# Fitting a minibinder to a Bacillota Se/S carrier-like protein

How does a small helical protein grip a surface where leucines, methionines and a proline sit among histidine, threonine and charged side chains? Covering the greasy groups releases water favorably, but burying a polar group without a partner carries a cost. That is the problem posed by this site on a putative Se/S carrier protein-like domain-containing protein from Bacillota.

Target sequence: MSEYIATFHTHLSALLTFEALRGRGMEARMMPVPRALSSSCGTCVRYTAPYACQDLLDRDWEAVYGCRGEDYTCLYTAEEP

Starting binder: VSVKEYVRLLRKKLREVKEEIEEHERRGDLGEFYRWLRILYKDLFALYKITKRRLRREERNHHK

Computed backbone of the complex, before any changes:
Amino acid sequence: MSEYIATFHTHLSALLTFEALRGRGMEARMMPVPRALSSSCGTCVRYTAPYACQDLLDRDWEAVYGCRGEDYTCLYTAEEP
Amino acid sequence: VSVKEYVRLLRKKLREVKEEIEEHERRGDLGEFYRWLRILYKDLFALYKITKRRLRREERNHHK
């Protein structure tokens, strides 16, 4: 099992993804994007899942990171703006 | 997700965020997390107003 952070272009996209992950029974929460990933006050969803769950992310997702403690590794980015 | 479902979701989240804001204010915990909560509330509330207006338009059209 792994922890992931998904970032989004809008607060709504974060909310929709949060609800989708929780609806599938995963541990998930909305939180501010960690400073290591962004200097802006964006919203992300941190979740614990067996895989990155890209198919559950709202279509306006921005990036997915793997988390190992305080270390973040960008795994996927949405290529279209 | 229908416009009606978006309105319900936004209303629920706004209430939860407002409760967290008030809790932080009672504790005097006005740091960066608190500021994020305030920004989140402002942006979701603006979206809620727009979405609620669209729901009312859809309900009028649906009653034709």

The binder meets the target through helices 1 and 2. Each variant is built on, and compared with, the best design so far, called the reference. All structures and outcomes here are computed, and none has been confirmed by experiment.

1. W to F at position 36, in helix 2, gives weaker predicted binding than the reference. The tryptophan lies against the target's M30, M31, P32 and T43 and hydrogen-bonds to T43. Phenylalanine is smaller and lacks the ring NH, which may explain why this variant cannot be placed reliably. W36 stays.

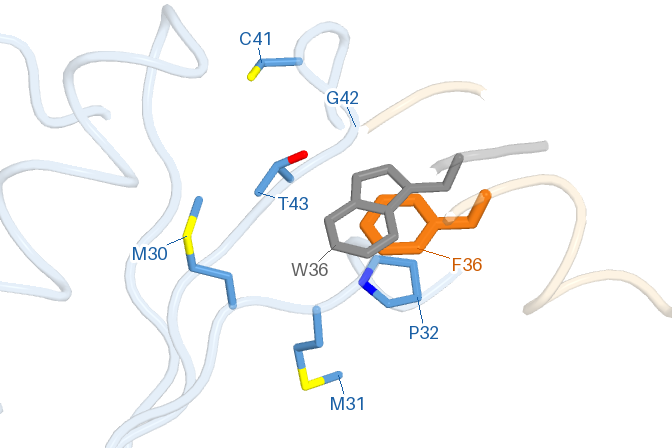
W to F at position 36 beside target M30, M31, P32 and T43, with the old side chain gray, the new one orange and target residues blue. Each close-up shows one of several predicted models, with close polar atoms joined by dashes; the discussion ignores those that don't recur across predictions.

2. E to W at position 32 and F to V at position 33, both in helix 2, have essentially no net effect on predicted binding. Position 32 trades a salt bridge with target R35 for contact with target C41, while position 33 loses its hold on target P32. Gains and losses may cancel, and neither change is kept.

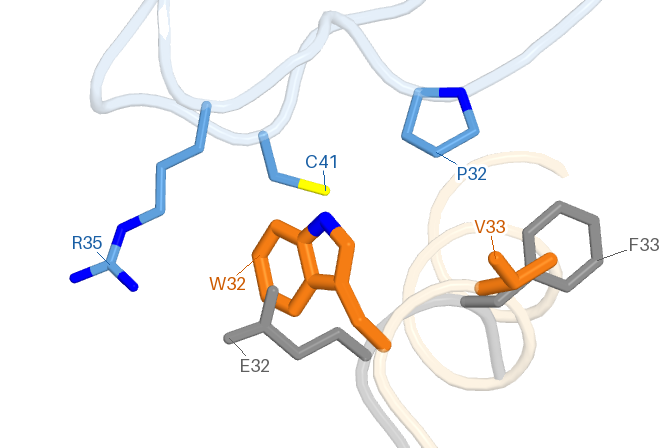
E to W at position 32 and F to V at position 33, with target P32, R35 and C41.

3. Following L to I at position 9, in helix 1, the modelled complex shows improved binding. Leucine rests against the target's charged E19, whereas isoleucine, which branches closer to the backbone, meets its L15. A hydrocarbon partner plausibly suits this side chain better. The variant becomes the reference.

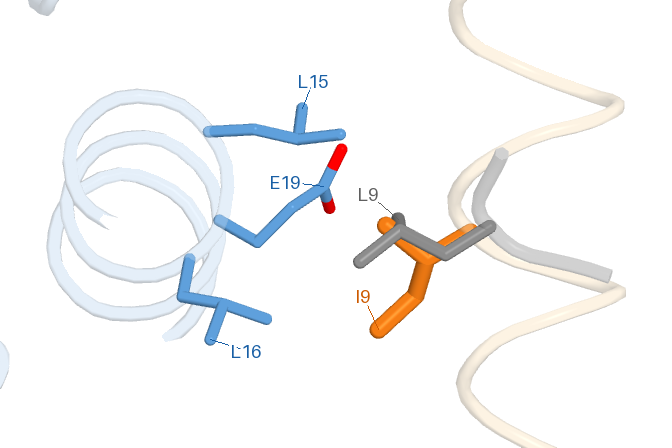
L to I at position 9, with target L15, L16 and E19.

4. Introduced into the binder, W to Y at position 36 severely compromises predicted affinity. No dependable bound structure remains to replace the tryptophan's contacts with target M30, M31, P32 and T43. Tyrosine can donate a hydrogen bond too, so the indole's shape and the placement of its donor probably matter. The change is dropped.

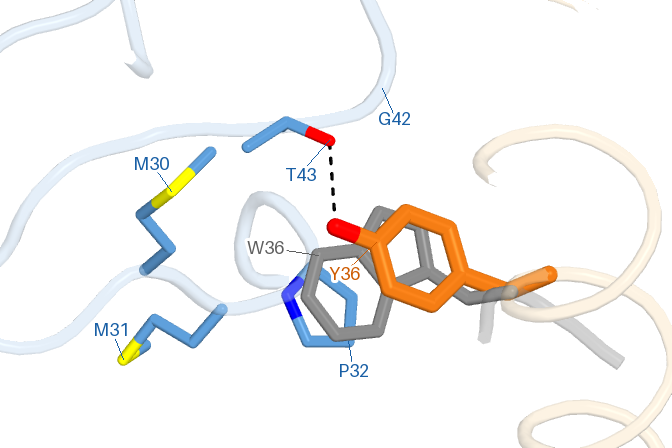
W to Y at position 36, with target M30, M31, P32 and T43.

5. With I to E at position 9, predicted affinity goes down sharply. Isoleucine covers target L15, while the glutamate variant has no trustworthy placement. A carboxylate would probably fare poorly between that leucine and the target's acidic E19. I9 remains.

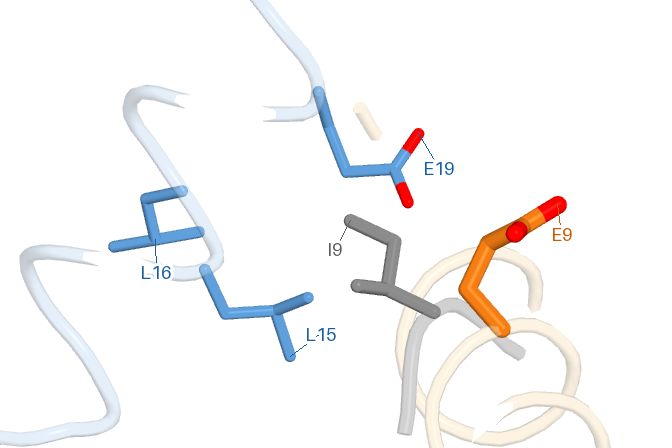
I to E at position 9, with target L15, L16 and E19.

6. The binder with Y to N at position 6, in helix 1, should bind less avidly than the reference. The tyrosine leans on target L16, which asparagine only grazes. A short, polar amide is likely a poor companion for leucine, and the change is set aside.

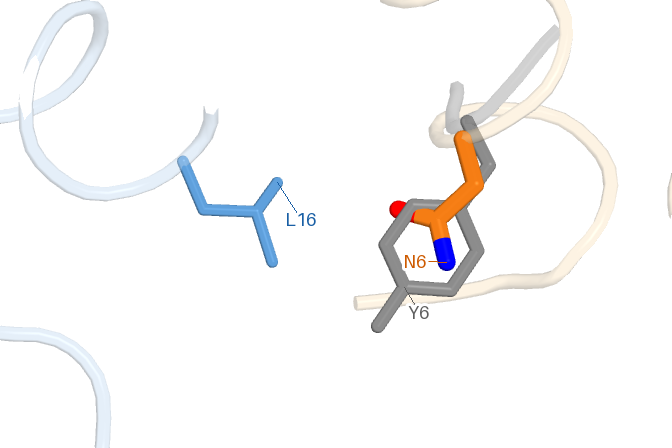
Y to N at position 6, with target L16.

7. L to A at position 47, in helix 2, gives stronger predicted binding than the reference. Leucine sits against target L12 and alanine hardly reaches it, but binder I39 now meets target C41, and binder L44 meets target H11. Removing bulk may let the rest of the helix settle against the target. This is the new reference.

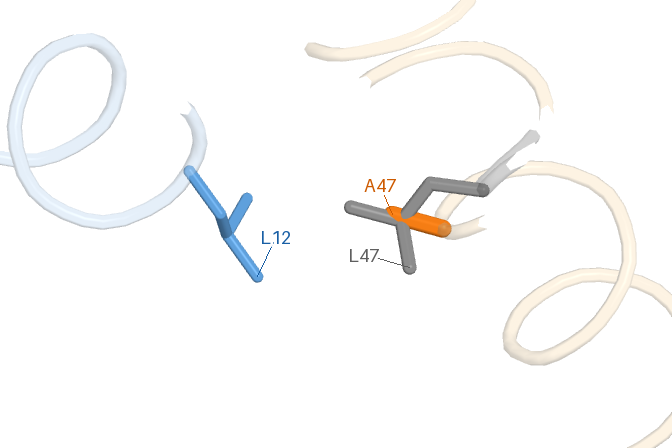
L to A at position 47, with target L12.

8. The computed effect of K to A at position 13, in helix 1, is unfavorable. Lysine lies across target L15 and M30, while alanine reaches only L15, suggesting that lysine's long hydrocarbon stem is useful here. Elsewhere, binder K12 gains a salt bridge to target E19 but approaches the target's like-charged R22. Binder L40 picks up target M30, and binder I39 loses target C41. K13 is retained.

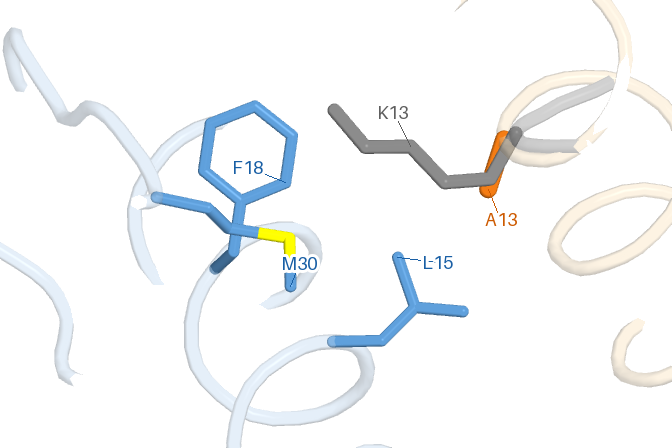
K to A at position 13, with target L15, F18 and M30.

9. After D to N at position 43, in helix 2, the complex shows improved binding in the prediction. Both side chains rest against target H11, although only aspartate hydrogen-bonds to it. Binder L10 and A47 also gain contact with target L12. A neutral amide may be cheaper to bury than a carboxylate, enough to outweigh the lost bond. The change is carried forward.

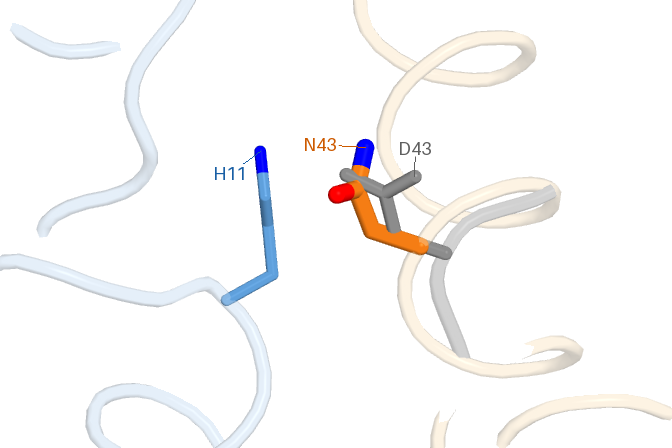
D to N at position 43, with target H11.

10. I to N at position 39, in helix 2, leaves predicted affinity roughly conserved. Contact with target C41 gives way to a hydrogen bond with target H11. Binder W36 gains a bond to the backbone of target G42, while binder A47 loses target L12. The new bonds may simply offset the lost packing, and the reference keeps I39.

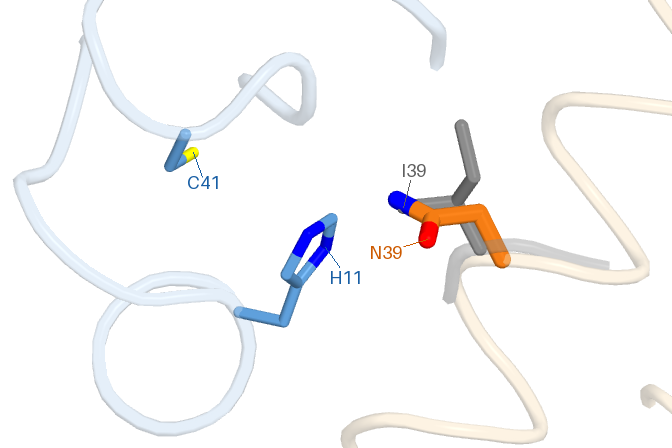
I to N at position 39, with target H11 and C41.

11. With Y to I at position 6 and F to Q at position 33, predicted affinity goes up. The old aromatic rings lie against target L16 and P32, respectively. Isoleucine only brushes target L12 and L16, and glutamine scarcely reaches P32. These lighter contacts do not explain the gain, and neither change can be credited alone. Both enter the reference.

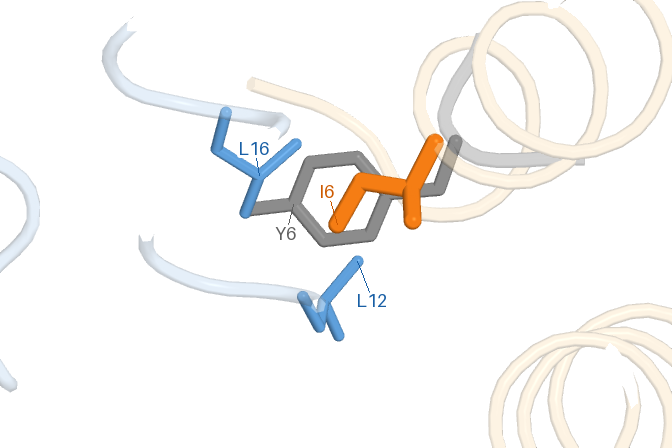
Y to I at position 6, with target L12 and L16.

12. The binder with K to A at position 13 and K to Q at position 64 should bind about as avidly as the reference. Position 64, at the chain's end, has no lasting target contact either way. Alanine preserves the contact with target L15, and binder I9 gains target L16. In this reference K13 no longer reaches target M30, so shortening it may cost less than in variant 8, though the paired change clouds the comparison. Neither is adopted.

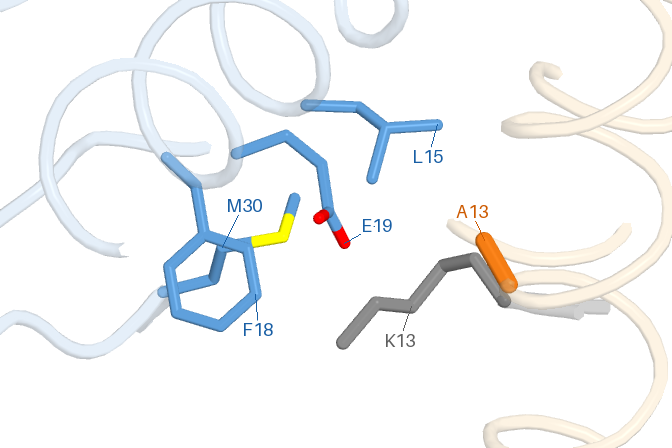
K to A at position 13, with target L15, F18, E19 and M30.

13. L to T at position 44, in helix 2, gives far weaker predicted binding than the reference. Leucine covers target H11 and L15, whereas threonine keeps L15 and hydrogen-bonds to H11. Binder I6 gains target L12, but binder I9 slips from target L15 and E19 to L16. Binder K13 nears the positive target R22, and binder E32 loses its salt bridge to target R35. Leucine's nonpolar bulk seems to keep the wider interface aligned, and it stays.

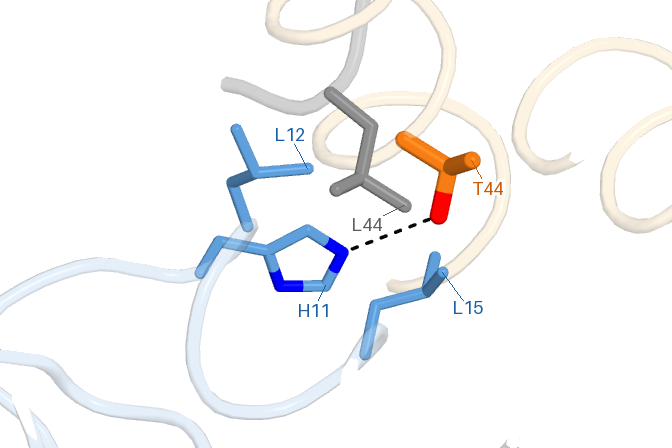
L to T at position 44, with target H11, L12 and L15.

14. The predicted effect of L to N at position 40, in helix 2, is strongly unfavorable. Leucine presses against target H11, while asparagine only skims the target's H11, M30 and T43. Binder I39 also loses target C41. This spot appears to need nonpolar packing despite its polar neighbors, and L40 remains.

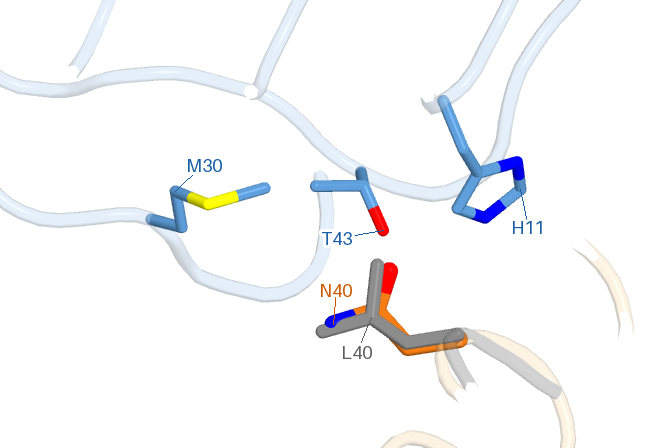
L to N at position 40, with target H11, M30 and T43.

15. Following W to L at position 36, the modelled complex shows greatly impaired binding. Leucine holds on to target P32 but loses M30, M31 and the hydrogen bond to T43. The binder shifts, bringing its I6 onto target L12, its I39 from target C41 to P32, and its N43 into a hydrogen bond with target T43. It also loses the contact from L10 to target L12 and the salt bridge to target R35. Hydrophobicity alone apparently cannot replace the broad indole, and the change is rejected.

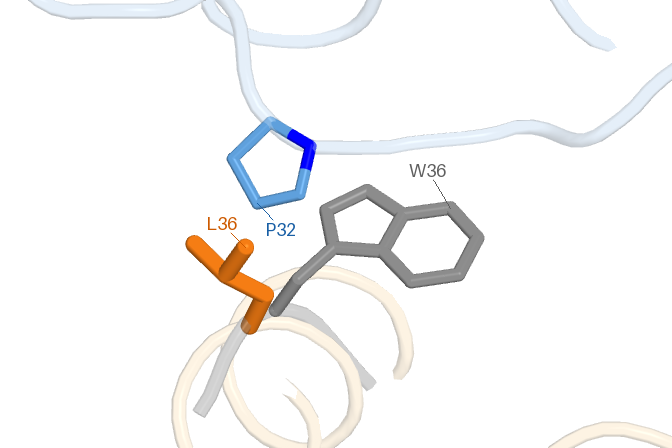
W to L at position 36 beside target P32, with the old binder laid onto the new pose.

16. Introduced together, I to N at position 9 and L to F at position 44 badly compromise predicted affinity. In the reference both residues touch target L15, with I9 also on target E19 and L44 on target H11. The variant yields no reliable arrangement. Polarity at 9, crowding at 44 or both could be responsible, and neither change is kept.

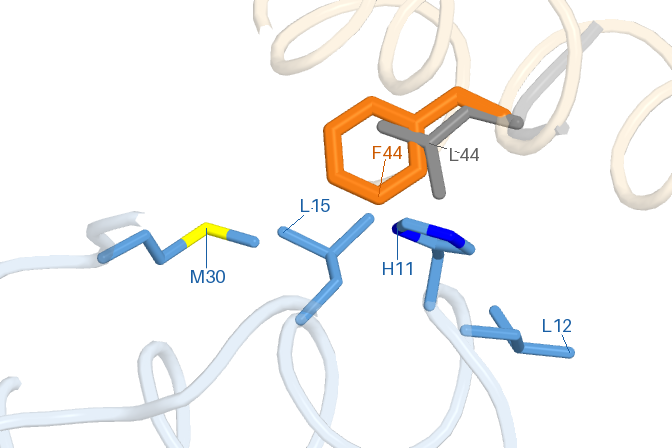
L to F at position 44 beside target H11, L12, L15 and M30, with the variant laid onto the earlier design's pose.

17. With N to H at position 43, predicted affinity stays about the same. Histidine rests against target H11, as asparagine does. It is often uncharged near neutral pH, which fits the idea that this position mainly benefits from shedding a negative charge. The reference keeps N43.

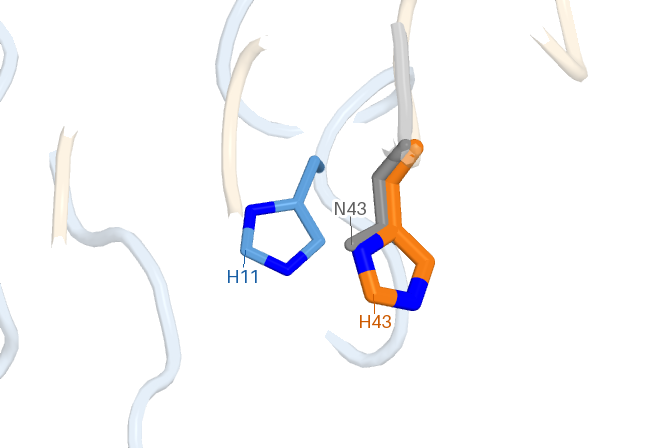
N to H at position 43, with target H11.

The best design overall is variant 11, which has a confidently modelled interface and is predicted to bind far better than the start. It carries Y to I at position 6, L to I at position 9, F to Q at position 33, D to N at position 43 and L to A at position 47.

Final binder: VSVKEIVRILRKKLREVKEEIEEHERRGDLGEQYRWLRILYKNLFAAYKITKRRLRREERNHHK

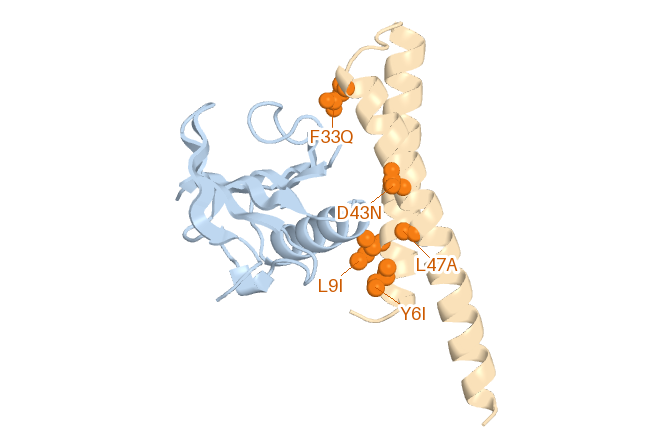
The whole final complex, with the target pale blue, the binder pale orange and side chains that differ from the start as orange spheres.

The predictions favor a binder anchored by tryptophan at position 36, spread over target M30, M31 and P32 and hydrogen-bonded to T43. They also favor leucines at 40 and 44 against target H11, and isoleucine at 9 joining L44 on target L15. Around that core, they prefer a neutral side chain at 43 and a small one at 47. Lysine at 13 appears most useful when it reaches target M30, while isoleucine at 6 and glutamine at 33 are supported only as a pair.

The changes to avoid, by the same predictions, are smaller stand-ins for W36, an acid at 9 or 43, and short polar residues at 6, 40 or 44. Hydrogen bonds to target H11 from positions 39, 43 and 44 come with no computed advantage, so that histidine seems better treated as a surface to cover.